# Mutating a nanobody against a cyanobacterial DM13 domain-containing protein

The site on this DM13 domain-containing protein from Cyanophyceae posed a problem of mixed chemistry. An aspartate and an arginine lay close together among amides and aromatic rings, so a charged side chain drawn to one risked repulsion from the other.

Target sequence: MKLKSLAIFSTTALLLASCVGGTPSSQSSVPEASPTPAVSTETPMAQDIKPSGDFVAGEHPTQGMVRVVTENGQRYLDFDEAFKTDEGPDLFVLLHREQTPKSYQADNYVNLGELQQVSGTQRYAIPAEVNLADFGSVVIWCRQFNATFGYAALGT

Starting nanobody: QVQLVETGGGLVQPGGSLRLSCTASGFTSRKTKDNWVRQAPGKGLEWLSSINPDTGRILYADSVKGRFTISRDNAKNTLYLQMNSLQPDDTAVYFCAKSIDLNENGVEIYWGQGTQVTVSS

A model of the two together, with the target as the first chain:
């Protein structure tokens, strides 16, 4: 599996972080030594994560919203009922590493399958090995003509 | 050896009709789709319609649905586009294209030379 990166999204915490380390705490404390069952659930952790985005036009009018949903341990991309794009040949739904997709080399995306319909609610399974932190957008892509129909940057 | 040749373009008044033809030679029949695509002056390529000659499945772009009809004569290996209710913004070079699904190796596209359609009074 080659999920390599564009360094562009490595605005990693390392940019600044003299004291970053990401978390100050034991979540990063790799259990290499003695385990520590300290779980601090003080915060509704999802408040900083907005696994959603609004579709904007690429080369075609595209609208609606997509969100990441977890059910029974499985993650999905859900398009809302306002989703709409143009008809096209060979349309796919991608997770793309860039927030604004500019290229479609195999390293830049994970293909979630053909677009089911050009409008309305629909759901796409996200493979378990995908680390969503590595991806910046959901893209409607015409593979045949290498055209970005539209995309939704996944925020925060 | 592979060749696509479009004919049938020309000048037509608004509201008029044209029928484009595209004759193909040198292709195998496996996993191909036939396409019509146009390019208006100063614009990018716009896909219009596709037909899968094996399944008969047909798709149209929203901009032409209801006005344009794709069809194919398999005996003549010829693709057609019937264009009705033409308007000035339909002015473009029209290409036929044959796309071949190479599975893991992607899609290969062969293009014709294009035929000019001009809609003006």
């Amino acid at each position: 599996m080659k999920l390599k990166s564009l360094a562009i999204f490595s605005t990693t915490a390392l940019l600044l972080a003299s004291c970053v380390g990401g978390t100050p705490s034991s979540q990063s404390s790799v259990p290499e030594a003695s385990p520590t069952p300290a779980v601090s659930t003080e915060t509704p952790m999802a408040q900083d994560i907005k696994p959603s985005g609004d579709f904007v036009a690429g080369e075609h009018p595209t609208q609606g919203m997509v969100r990441v949903v977890t059910e029974n341990g499985q993650r999905y991309l859900d398009f809302d009922e306002a989703f709409k794009t143009d008809e096209g040949p060979d349309l796919f739904v991608l997770l793309h590493r860039e927030q604004t997709p500019k290229s479609y080399q195999a390293d830049n995306y994970v293909n979630l399958g053909e677009l089911q319909q050009v409008s309305g609610t629909q759901r796409y399974a996200i493979p378990a090995e995908v680390n969503l932190a590595d991806f910046g957008s959901v893209v409607i892509w015409c593979r045949q003509f290498n055209a970005t129909f539209g995309y939704a940057a996944l925020g925060t | 050896q592979v060749q696509l040749v479009e004919t049938g373009g020309g000048l037509v008044q608004p509201g008029g009709s044209l029928r484009l033809s595209c004759t193909a030679s040198g292709f195998t029949s496996r996993k191909t789709k036939d396409n019509w695509v146009r390019q208006a002056p100063g614009k990018g390529l716009e896909w219009l319609s596709s037909i899968n000659p094996d399944t008969g499945r047909i798709l149209y772009a929203d901009s032409v649905k209801g006005r344009f009809t794709i069809s194919r004569d398999n005996a003549k290996n010829t693709l057609y586009l019937q264009m009705n209710s033409l308007q000035p913004d339909d002015t473009a070079v029209y290409f036929c294209a044959k796309s071949i699904d190479l599975n893991e190796n992607g899609v290969e596209i062969y293009w014709g030379q294009g035929t000019q359609v001009t809609v003006s009074s």

Nothing was measured experimentally: all structures and outcomes were computed predictions. Numbering ran sequentially along each chain, not by an antibody scheme.

Initially, binder residues N35, V37, W47, I109 and W111 surrounded target F145. Binder N35 and S99 hydrogen-bonded to target Q144, and binder D101 formed a salt bridge with target R143. Every mutation was made in the incumbent, the best nanobody so far.

## Design 1: I109->G

In CDR3, I109 rested against target Q144 and F145. I109->G left the nanobody a weaker predicted binder and was dropped. The variant could not be placed reliably, so the loss of nonpolar bulk and a looser backbone remained only possible causes.

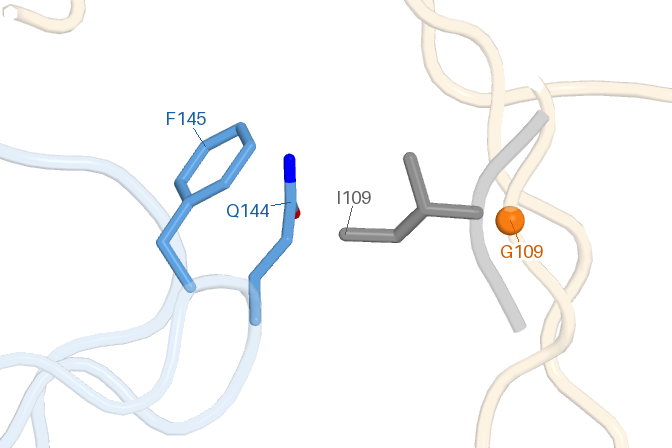
I109->G laid onto the earlier pose, with the old side chain gray, the new residue orange, and target Q144 and F145 blue. These views use one predicted model apiece and draw its polar contacts as dashes; the text counts only contacts that most of the models share.

## Design 2: G106->D

G106 in CDR3 had no consistent contact with the target. Of the incumbent and the variant, the better predicted binder was the variant, which took its place.

D106 only grazed target R143, but the pose moved and binder N103 gained a backbone hydrogen bond to that arginine. Binder I109 left target F145, while binder K33 and D101 approached like charges on target R143 and D90, respectively. Replacing glycine may have favored a loop shape that outweighed these costs.

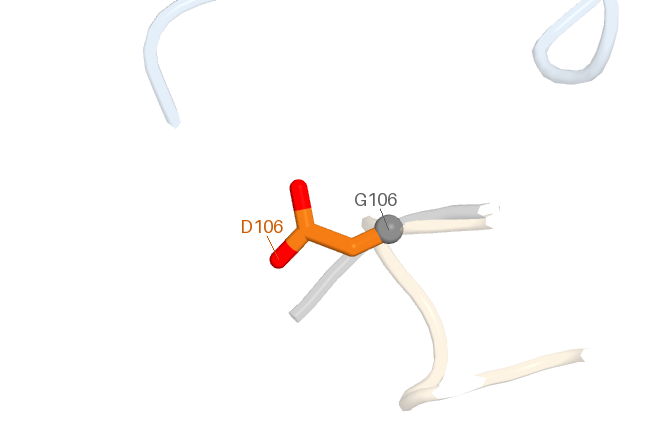
G106->D, with the old binder laid onto the new pose and no target residue near enough to draw.

## Design 3: N105->Y

N105 in CDR3 lay against target Y109 and hydrogen-bonded to it. As a result of N105->Y, predicted affinity decreased, and the incumbent stayed. The ring contacted target A106 and Y109 without that bond, and binder E104 lost its backbone bond to target N111. Extra packing apparently did not repay the polar losses.

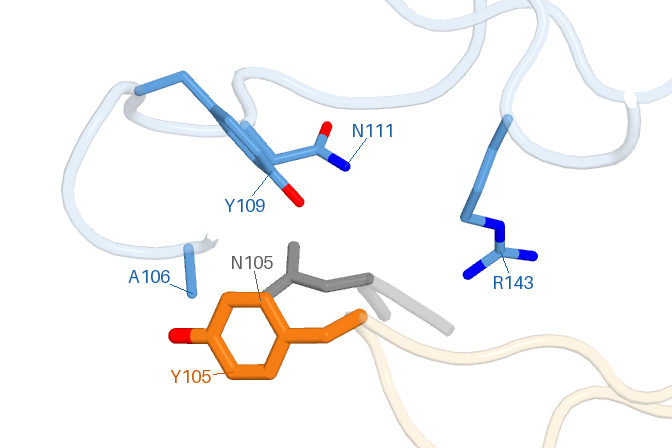
N105->Y beside target A106, Y109, N111 and R143.

## Design 4: V107->H

V107 in CDR3 sat against target R143 and Q144. Judged against the incumbent, V107->H conferred greatly diminished predicted binding and was discarded. Histidine kept both contacts and hydrogen-bonded to the Q144 backbone, so the contacts did not explain the loss. A larger polar ring may have been costly to bury.

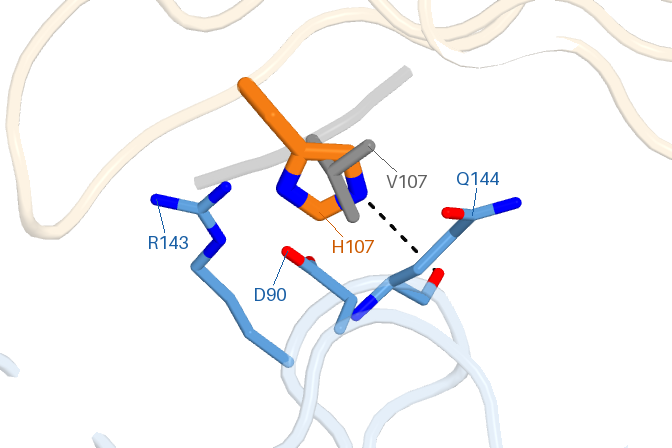
V107->H beside target D90, R143 and Q144.

## Design 5: D101->Y

D101 in CDR3 paired with target R143 while lying near the like charge of target D90. Were D101->Y adopted, the target was expected to be held far more weakly, so aspartate stayed. No dependable pose emerged, but removing the salt bridge was a plausible cause.

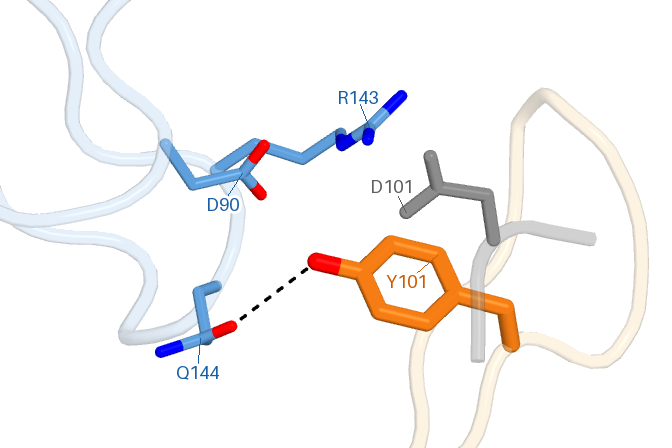
D101->Y with target D90, R143 and Q144.

## Design 6: N105->T

Binder N105 touched target Y109 and shared a hydrogen bond with it. Were N105->T made, recognition was predicted to deteriorate, and the incumbent stood. Threonine only brushed target Y109 and R143, and backbone bonds from binder N103 to target R143 and binder E104 to target N111 disappeared. Its hydroxyl probably lacked the amide's reach.

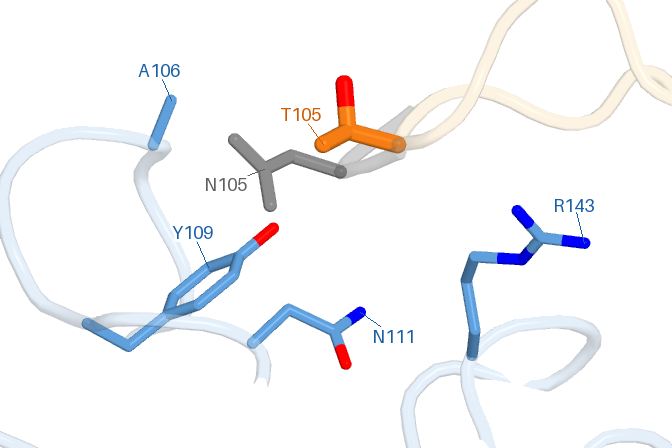
N105->T with target A106, Y109, N111 and R143.

## Design 7: R30->T/V107->A

R30 in CDR1 made no lasting target contact, while binder V107 leaned on target R143 and Q144. The pair left the nanobody a weaker predicted binder and was not kept. T30 also lacked a partner, and A107 scarcely reached target D90 and R143. Reduced packing in this pose may have mattered, but neither mutation was tested alone.

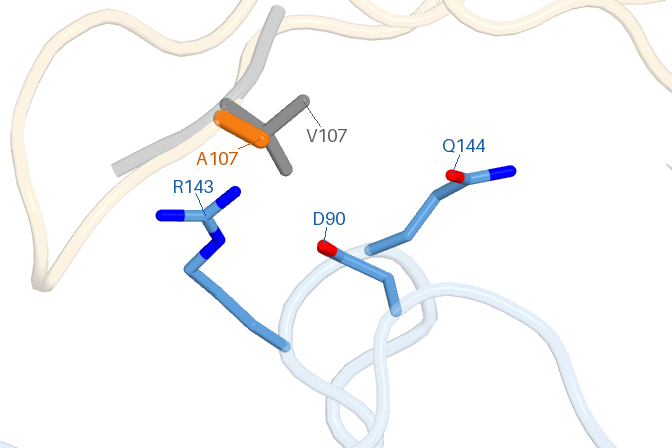
V107->A with target D90, R143 and Q144.

## Design 8: N35->F

N35 in CDR1 hydrogen-bonded to target Q144. Of the two designs, the better predicted binder was the incumbent, which was retained. Phenylalanine pressed against target P89 and Q144 but could not supply the hydrogen bond, suggesting that the glutamine needed a polar partner.

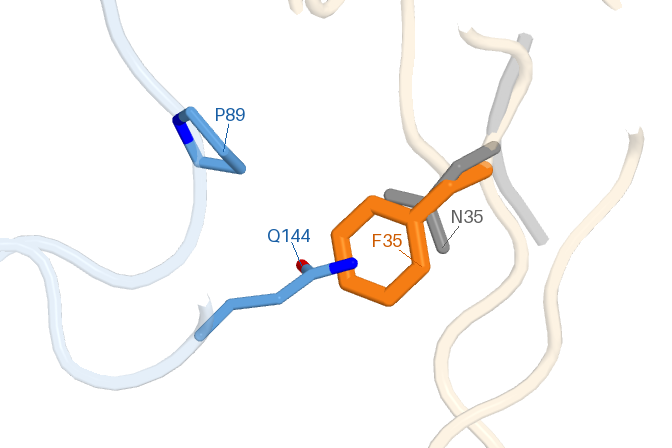
N35->F beside target P89 and Q144.

## Design 9: E104->I

E104 in CDR3 engaged target N111 and R143 through backbone hydrogen bonds. As a result of E104->I, predicted affinity increased greatly, and the variant became the incumbent.

Isoleucine preserved those bonds and packed against target F92 and N111. Binder N105 gained a hydrogen bond to target N111, and binder K33 moved clear of target R143. A branched hydrocarbon probably suited the aromatic surface better than a carboxylate, which is costly to remove from water.

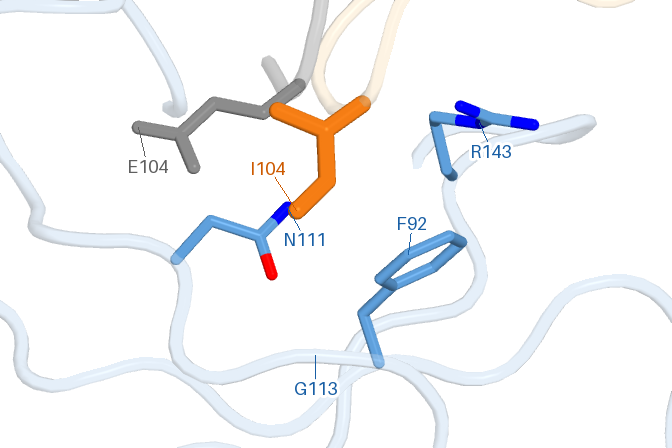
E104->I with target F92, N111, G113 and R143.

## Design 10: I109->L

Binder I109 now rested on target Q144. Judged against the incumbent, I109->L conferred essentially no change in predicted binding, so isoleucine stayed. Leucine reached both target Q144 and F145. Given the glycine result, aliphatic bulk seemed to matter more than its branching.

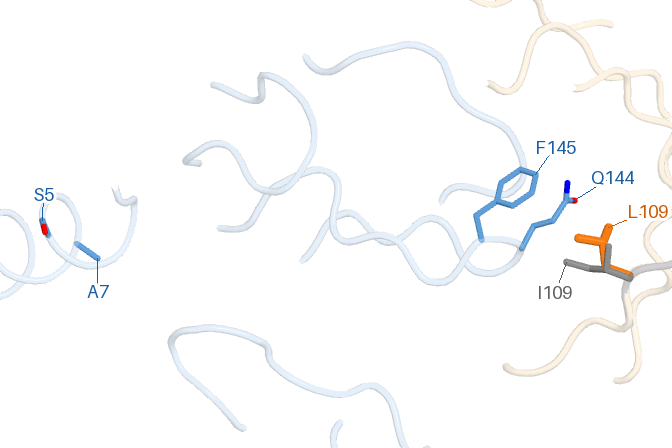
I109->L with target S5, A7, Q144 and F145.

## Design 11: I104->E/N105->Q

Binder I104 packed against target F92 and N111, and binder N105 hydrogen-bonded to target Y109 and N111. Were both mutations adopted, the target was expected to be held far more weakly, and neither was kept.

E104 retained only the backbone bond to target R143, while Q105 touched target A106 and Y109 without hydrogen bonds. Reversing design 9 probably contributed, but the share due to glutamine could not be separated.

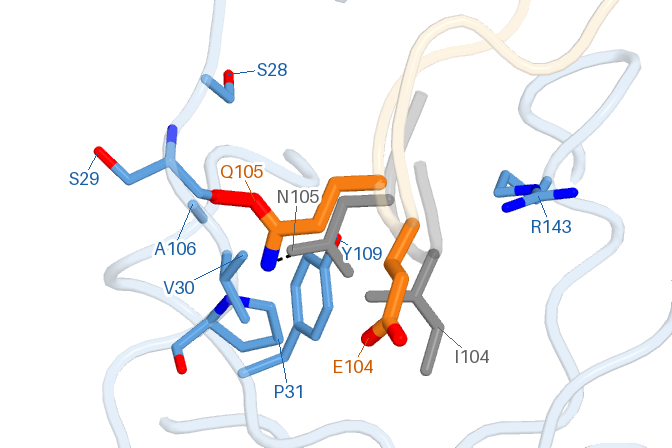
I104->E/N105->Q, with the old binder laid onto the new pose near target residues including A106, Y109 and R143.

## Design 12: K33->R

K33 in CDR1 formed a salt bridge with target D90. Were K33->R made, recognition was predicted to continue about unaltered, so the incumbent stood. Arginine kept the bridge, packed against D90 and hydrogen-bonded to target Q144. It also approached target R143, and that repulsion may have cancelled the gains.

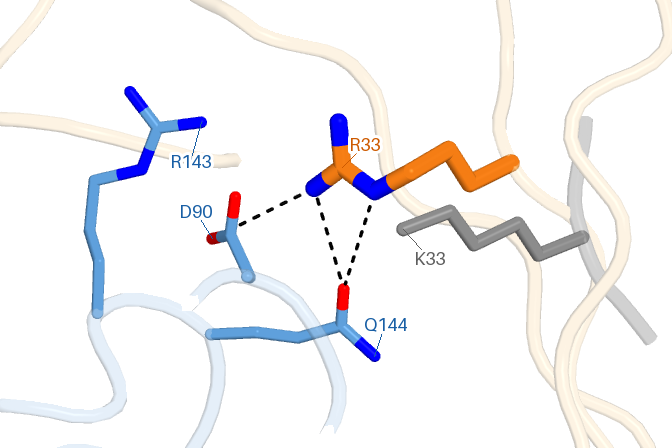
K33->R beside target D90, R143 and Q144.

## Design 13: N105->I

Binder N105 was hydrogen-bonded to target Y109 and N111. N105->I left the nanobody a much weaker predicted binder and was dropped. Isoleucine merely skimmed target A106, Y109 and R143, and binder I104 lost both its packing with target F92 and its backbone bond to target N111. The asparagine apparently helped to position its neighbor.

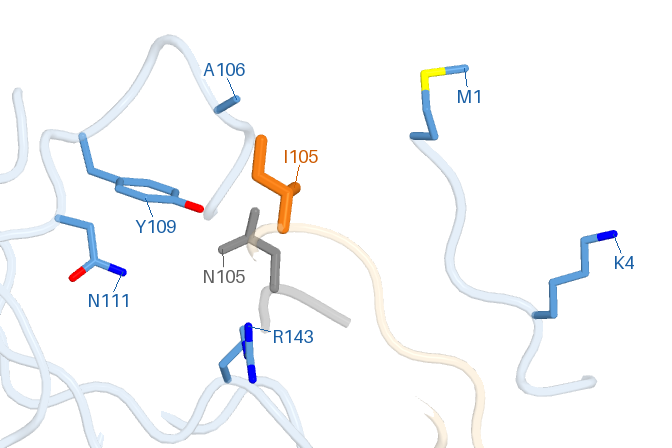
N105->I with target residues including A106, Y109, N111 and R143.

## Design 14: E108->Y

E108 in CDR3 had no regular partner on the target. Of the two designs, the better predicted binder was by far the incumbent, which stayed. The variant's placement was uncertain, and the contacts offered no explanation.

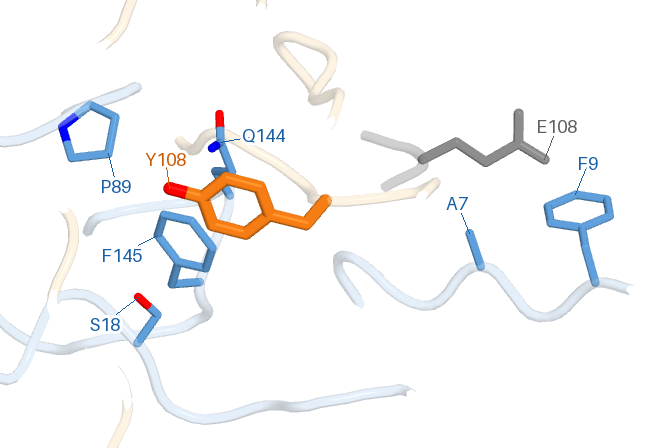
E108->Y laid onto the earlier pose, with target residues including P89, Q144 and F145.

## Design 15: Y110->F

Y110 in CDR3 made no persistent target contact. After Y110->F, predicted affinity roughly held, and tyrosine was retained. Phenylalanine found no stable partner either, suggesting that the hydroxyl contributed little.

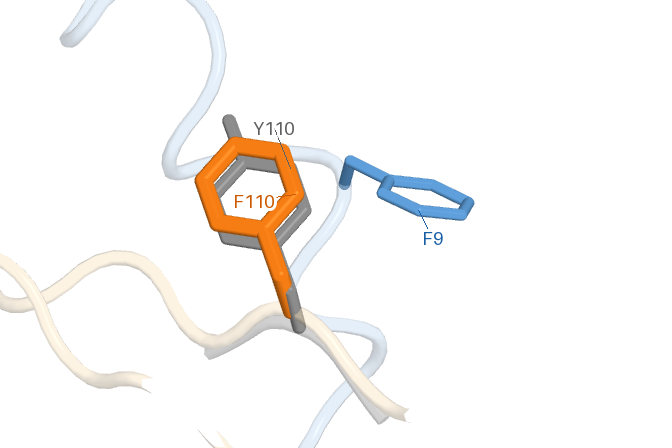
Y110->F with target F9.

## Design 16: K33->R/V107->A

Binder K33 paired with target D90, and binder V107 lay against target R143 and Q144. Judged against the incumbent, the double mutation conferred improved predicted binding and was carried forward.

R33 made its design 12 contacts and also packed against target Q144. Unlike in design 7, A107 stayed against target R143 and Q144. Binder D101 added packing with target R143, while binder I109 left target Q144. Since K33->R alone had been neutral, alanine appeared to help in this background, perhaps by letting its neighbors settle closer.

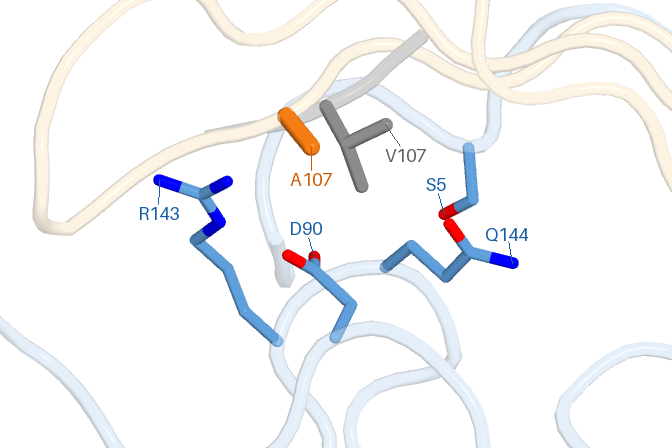
V107->A with target S5, D90, R143 and Q144.

## Design 17: S99->Y/D106->Y

In CDR3, S99 touched and hydrogen-bonded to target Q144, while D106 grazed target R143. Were the pair adopted, the target was expected to be held far more weakly, so the incumbent stayed.

Y99 contacted target D90 and Q144, and Y106 still hardly reached target R143. Binder R33 paired with target E114, and hydrogen bonds to target Q144 vanished from binder positions 33, 35 and 99. Crowding by Y99 was a plausible cause, though it was not isolated.

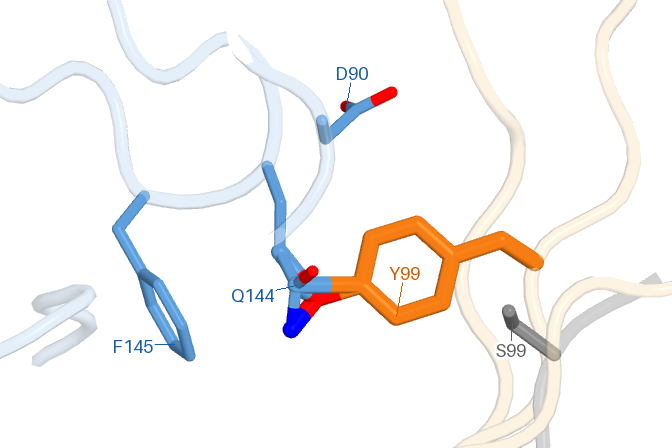
S99->Y with target D90, Q144 and F145.

## Design 18: N35->W

Binder N35 hydrogen-bonded to target Q144 and touched target F145. Were N35->W made, recognition was predicted to deteriorate sharply, and asparagine was kept. Tryptophan contacted both residues without the bond. Binder R33 lost its own bond to Q144 and paired with target E114, while binder S99 lost its Q144 packing. As with phenylalanine, a large ring seemed ill suited to this polar position.

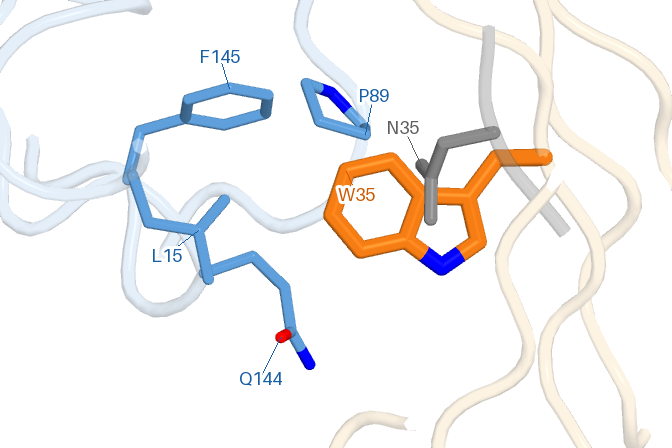
N35->W with target L15, P89, Q144 and F145.

## Final design: K33->R/E104->I/G106->D/V107->A

Design 16 was the best overall. It was predicted to bind far better than the starting nanobody, through a confidently modelled interface.

Final sequence: QVQLVETGGGLVQPGGSLRLSCTASGFTSRKTRDNWVRQAPGKGLEWLSSINPDTGRILYADSVKGRFTISRDNAKNTLYLQMNSLQPDDTAVYFCAKSIDLNINDAEIYWGQGTQVTVSS

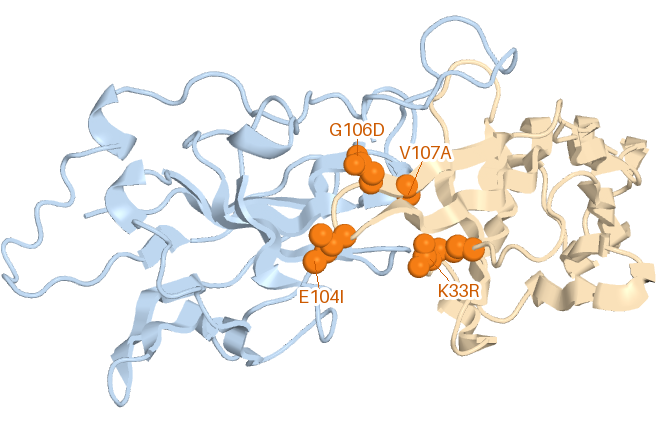
The final complex, with the target pale blue, the binder pale orange and the side chains changed from the start as orange spheres.

## What the predictions favored

At the center, the predictions favored hydrogen-bonding partners for target Q144: compact N35 and S99 in the binder, joined by R33. Binder R33 and D101 supplied opposite charges for target D90 and R143, respectively. Binder V37, W47 and W111, none of them varied, packed around target F145, alongside position 109, which accepted isoleucine or leucine.

In CDR3, they favored a hydrophobic side chain at 104 against target F92, with its backbone bonds intact, and asparagine at 105 for target Y109 and N111. Aspartate was preferred to glycine at 106, and alanine at 107 was favored only in the background containing R33 and I104.

They argued against aromatic rings at binder positions 35, 101, 107 and 108, paired tyrosines at 99 and 106, glycine at 109, and every replacement tried at 105. Added packing was favored where it preserved the existing hydrogen bonds, and disfavored where it replaced them.